Student: The target is a DUF488 domain-containing protein, with this sequence: MEVELQLYTNRYQRFSPDQGAPVRTTVGKPRFPLPYDLAGFARLLAPTYGMLRMQEGPYRHIYLERLEAAGVDLISEQFAEIADAAGSDRLVLLCFCDLNVPPPENWCHRRMFAAWWEDQTGHEVRELDRRRETPAATLF

The starting nanobody, numbered sequentially along its chain, is: QVQLVESGGGLVQPGGRLRLSCAASGFEYIITESQWYRQSPGTERELVAAIYSSGSETDYGDSVKGRFTISRDNAKTTVYLEMNSLKPEDTATYYCSAYTYKGEYWGRGTQVTVSS

Structure prediction before any mutation:
């Protein structure tokens, strides 16, 4: 009865088209060229411009308030519209941050969203930029 | 109250094995990620292993791949780190963490010392 929409997160820099439909979640588009076309903009997931310099705690507080004000139903409708327009049931929610850096710098709104969505809906949102090959070892 | 308690650390000879446990209690929100980190004096904290809510997806630091295994009990209240073929460079304080949408929570750590 219900359409099974699969959600993932990644970085713009690490996305590949075989992963699903690439969806922007950031205030602005990347300033570097992408070798793929974005399938849509999940505006309800984007932080505001005024949040961009905040530390993680205040940022999380405001970001969660924004997600809760929008609500699961409206966010689900946004995803469904993007998925339908893209012809895909796999959405990859994109931002810039490298989550593989040491704490406490390993945060961004996509990680906050993923945890919130799973807590509210029971549906996992998998981060696709896990563990990558060490460039120095590869070069030598 | 939210609590993460590590156990299972100790002194072991090179080539030995240990099993660390991290017991979670008091969480009001879903733990979407559980992780083991380690830190030696004078170094940055490094990721050792991670397990995600599905339990089938795991991740490991390069230096421990093939030697360490992260797992979780069926009730999702205890996370384990099976450490095999231990080396002196594995000597560190090992911390578990749990991530919820409200933030990341840390245990106090357990010491692992690999020495002959």

Tutor: All structures and binding changes here are a computer model's predictions, not measurements.

Student: What does Y101G do in the binder's CDR3?

Tutor: Y101 rests against the target's L64, A115, W116 and D119, and its backbone hydrogen-bonds to R60. The mutant is predicted to bind far more weakly than the starting design, and no reliable binding arrangement emerges. Glycine probably leaves that patch uncovered and makes the loop floppier.

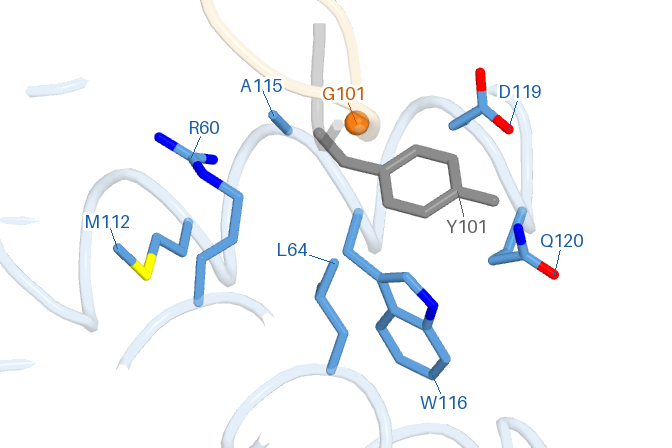
Binder edit Y101G, overlaid on the starting pose near target L64, A115, W116 and D119, with the old side chain gray, the new residue orange and target residues blue. Throughout, dashed lines are the polar contacts of just the one model drawn; the text counts only contacts that most of the models share.

Student: And Y99S, in the same loop?

Tutor: Y99 hydrogen-bonds to the target's R60 and lies against R111 and A115. The edit is expected to hurt badly, and the model cannot place the binder with confidence. At least in this design, the ring's reach and packing seem to matter.

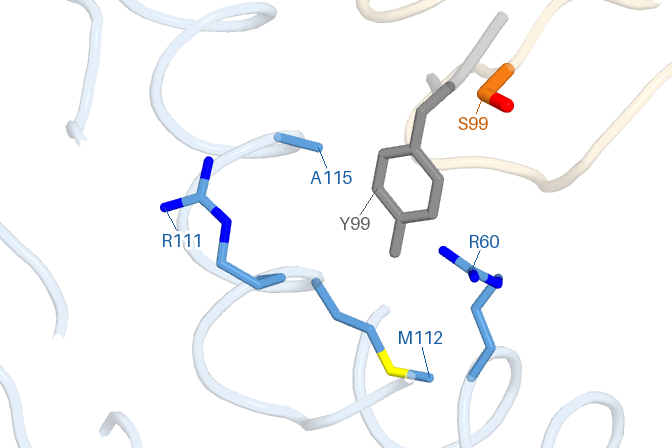
Binder edit Y99S beside target R60, R111 and A115.

Student: What about E33I in CDR1?

Tutor: E33 forms salt bridges with the target's R111 and R130. Predicted binding is about unchanged, so we keep the starting design. Isoleucine finds no lasting partner, but the binder's Y52 gains packing against target E124 and R126, and its S54 hydrogen-bonds to E124. Those gains may offset the lost charge pairs.

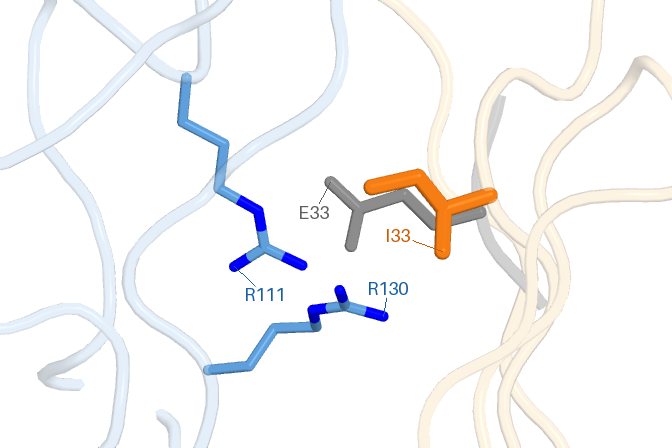
Binder edit E33I beside target R111 and R130.

Student: How does D59I fare in CDR2?

Tutor: D59 leans on the target's R131 and hydrogen-bonds to its backbone. This edit is predicted to stabilize the complex, and the mutant becomes the best design so far. I59 packs against R130, while the binder's Y52 leaves R130 for E124, R126 and a hydrogen bond to the E127 backbone. Arginine has a hydrocarbon stalk that plausibly suits a nonpolar neighbor, though the rearrangement of Y52 may contribute too.

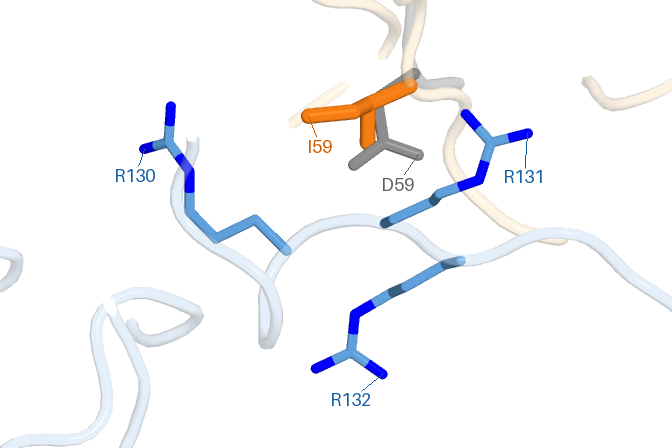
Binder edit D59I beside target R130, R131 and R132.

Student: With I59 in place, what happens with Y52H?

Tutor: That CDR2 tyrosine now spans the target's E124, R126 and E127. The mutant underperforms by a wide margin in silico. Histidine still touches E124 and hydrogen-bonds to E118, but loses R126 and the E127 backbone, and the binder's I30 slips off E118. The smaller ring probably cannot cover the same stretch of target loop.

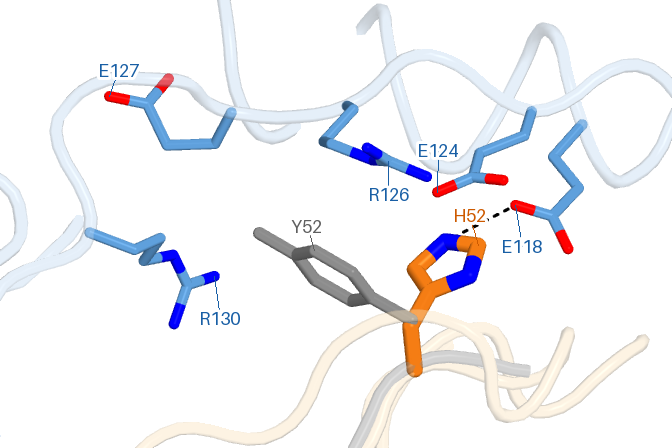
Binder edit Y52H among target E118, E124, R126 and E127.

Student: What about K102W in CDR3?

Tutor: K102 only grazes the target's R60. The edit is predicted to destabilize the complex severely. Tryptophan does reach target L64, so the contacts don't explain the loss. Its bulk might disturb the loop that presents the binder's Y101.

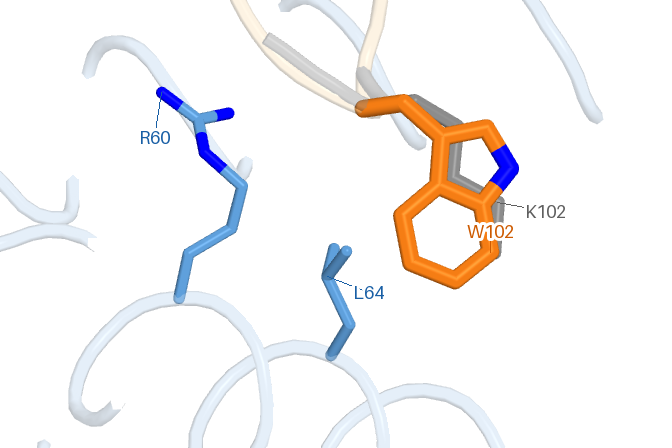
Binder edit K102W near target R60 and L64.

Student: And S54R in CDR2?

Tutor: S54 hydrogen-bonds to the target's E124 through both its side chain and its backbone. The mutant is roughly level in silico with the best design so far, and is not kept. R54 lies against E124 and bonds to the G122 backbone, while the binder's S56 picks up a hydrogen bond to E124. It looks like an even trade, with no salt bridge from the added charge.

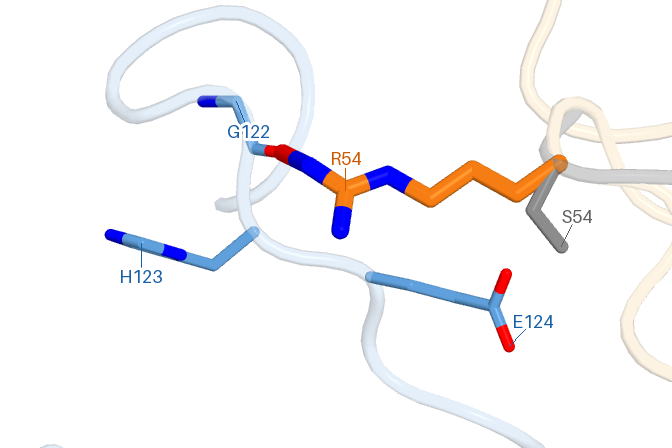
Binder edit S54R beside target G122 and E124.

Student: What does T32K do in CDR1?

Tutor: T32 sits against A115 and E118 on a target helix. The mutant is predicted to bind more tightly, so the best design so far now carries K32 and I59. Lysine packs along A114 and A115, forms a salt bridge with E118 and hydrogen-bonds to the V125 backbone. It probably suits the spot because its carbon chain covers the alanines while its charged tip reaches partners that threonine cannot satisfy.

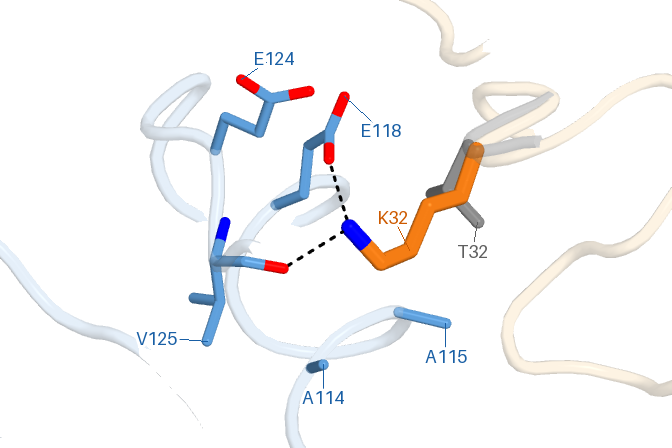
Binder edit T32K among target A114, A115, E118 and V125.

Student: Returning to position 59, how about I59M?

Tutor: I59 rests on the target's R130. Methionine is expected to make little difference, so isoleucine stays. M59 touches R132 as well as R130, but the binder's D62 loses contact with target E133 and T134, and its E57 comes near the like-charged E124. Either nonpolar side chain seems to serve.

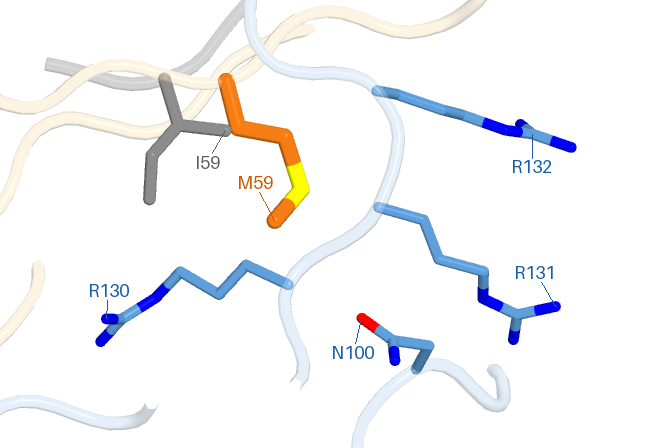
Binder edit I59M beside target R130 and R132.

Student: What happens with Y101R?

Tutor: Y101 still covers the target's L64, A115, W116 and D119, with its backbone bonded to R60. Predicted binding holds about steady, and the edit is not adopted. Arginine gives up L64 and R60 but keeps the other packing and forms salt bridges with E68 and D119. The binder's E104 also pairs with target R111. A long side chain with charged partners can apparently stand in for the ring.

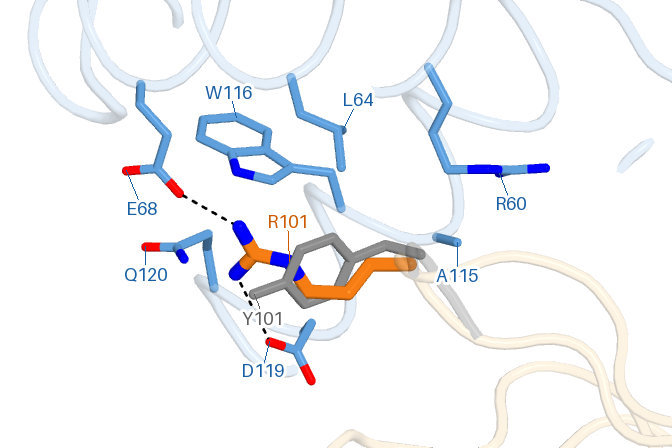
Binder edit Y101R among target L64, E68, A115, W116 and D119.

Student: How does K102W fare now that K32 is present?

Tutor: K102 again makes only glancing contact with the target's R60. The mutant is predicted to bind much more weakly, this time with no dependable placement on the target. Evidently a residue with little direct contact is not necessarily free to change, although the cause remains unclear.

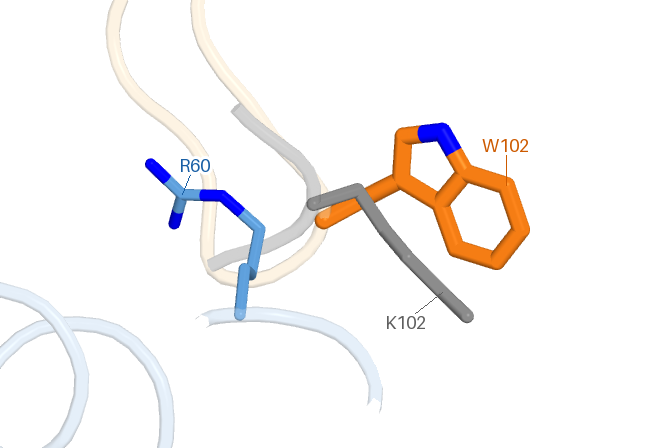
Binder edit K102W, overlaid on the preceding design's pose near target R60.

Student: And Y101G on this background?

Tutor: The tyrosine has the same contacts, from the target's R60 and L64 across to A115, W116 and D119. Removing it is again expected to hurt greatly. The binder shifts position, and glycine merely brushes L64, A115 and W116. That supports the idea that this patch needs a side chain to fill it.

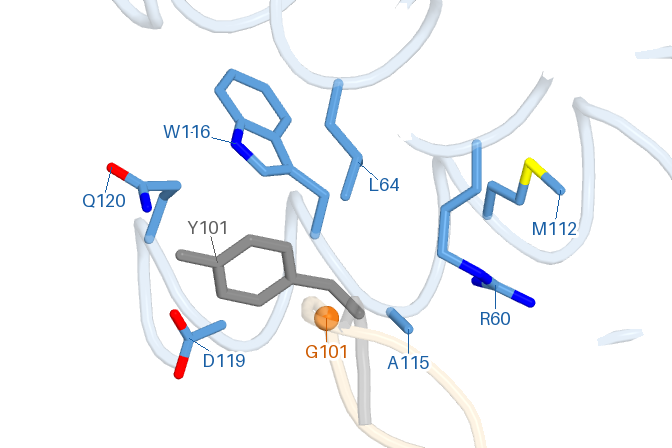
Binder edit Y101G near target L64, A115, W116 and D119.

Student: What about Y101L?

Tutor: This replaces the same ring over the target's L64, A115, W116 and D119. The mutant performs about as well in silico as the best design so far, which keeps its tyrosine. Leucine loses L64 but retains the other packing and the backbone bond to R60, and binder E104 again pairs with target R111. Taken with arginine and glycine, this suggests that bulk matters more here than aromaticity.

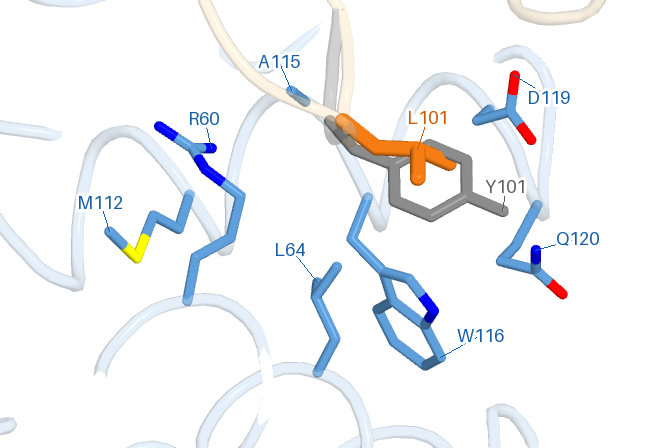
Binder edit Y101L among target R60, A115, W116 and D119.

Student: What does S53R do in CDR2?

Tutor: S53 hydrogen-bonds to the target's E118. The mutant outperforms in silico and becomes the best design so far, keeping K32 and I59. R53 makes a salt bridge with E118 and a hydrogen bond to the G122 backbone, while the binder's Y52 regains packing on E124. The likely benefit is a charge pair in place of a neutral hydrogen bond, plus the reach to anchor on the neighboring loop.

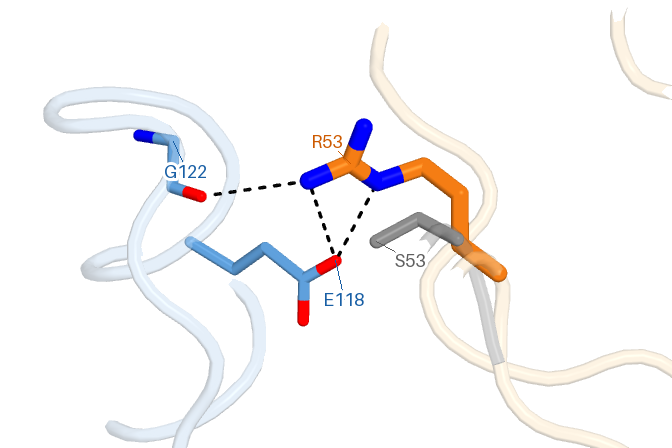
Binder edit S53R beside target E118 and G122.

Student: With R53 added, what about Y99S?

Tutor: Y99 still bonds to the target's R60 and lies against R111 and A115. This time the complex is predicted to be about equally stable, and the edit is not kept. S99 hydrogen-bonds to R111, which trades its salt bridge with binder E33 for one with E104. The edits accumulated since the start may hold the binder well enough to spare the ring, but none can be singled out.

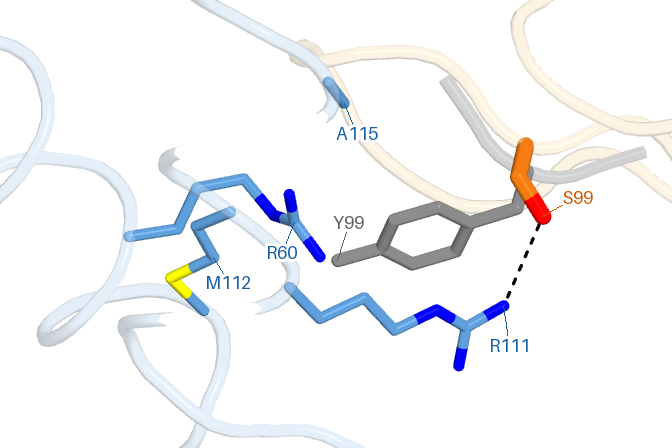
Binder edit Y99S near target R60, R111 and A115.

Student: Which design comes out best overall?

Tutor: The one combining D59I, T32K and S53R. It is predicted to bind far more tightly than the starting nanobody, with a confidently modelled interface. Its sequence is: QVQLVESGGGLVQPGGRLRLSCAASGFEYIIKESQWYRQSPGTERELVAAIYRSGSETIYGDSVKGRFTISRDNAKTTVYLEMNSLKPEDTATYYCSAYTYKGEYWGRGTQVTVSS

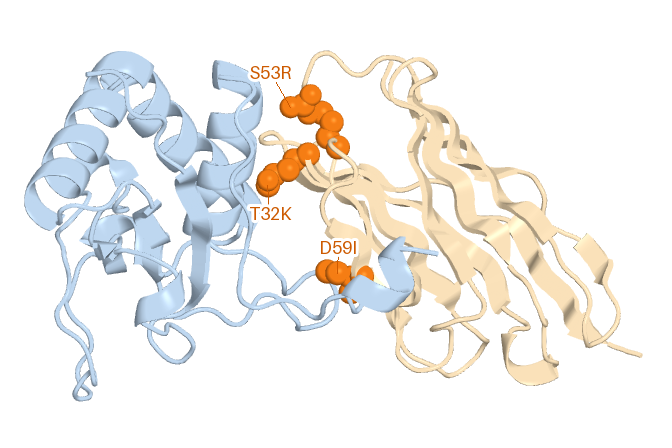
The whole final complex, with the target pale blue, the binder pale orange and the side chains that differ from the start as orange spheres.

Student: So what does this target want from a binder?

Tutor: The predictions favor long, positively charged side chains at binder positions 32 and 53, pairing with target E118 and reaching the backbone at V125 and G122. Arginine at 54, which forms no salt bridge, brings no predicted gain. They also favor a nonpolar residue at 59 against target R130, tyrosine at 52 along the E124 to E127 loop, and a sizeable side chain at 101 over A115, W116 and D119, where tyrosine, leucine and arginine all serve.

The binder's E33 salt bridges appear replaceable, at least in the starting design, while Y99 is dispensable only in the improved one. The predictions argue against glycine at 101, histidine at 52 and tryptophan at 102.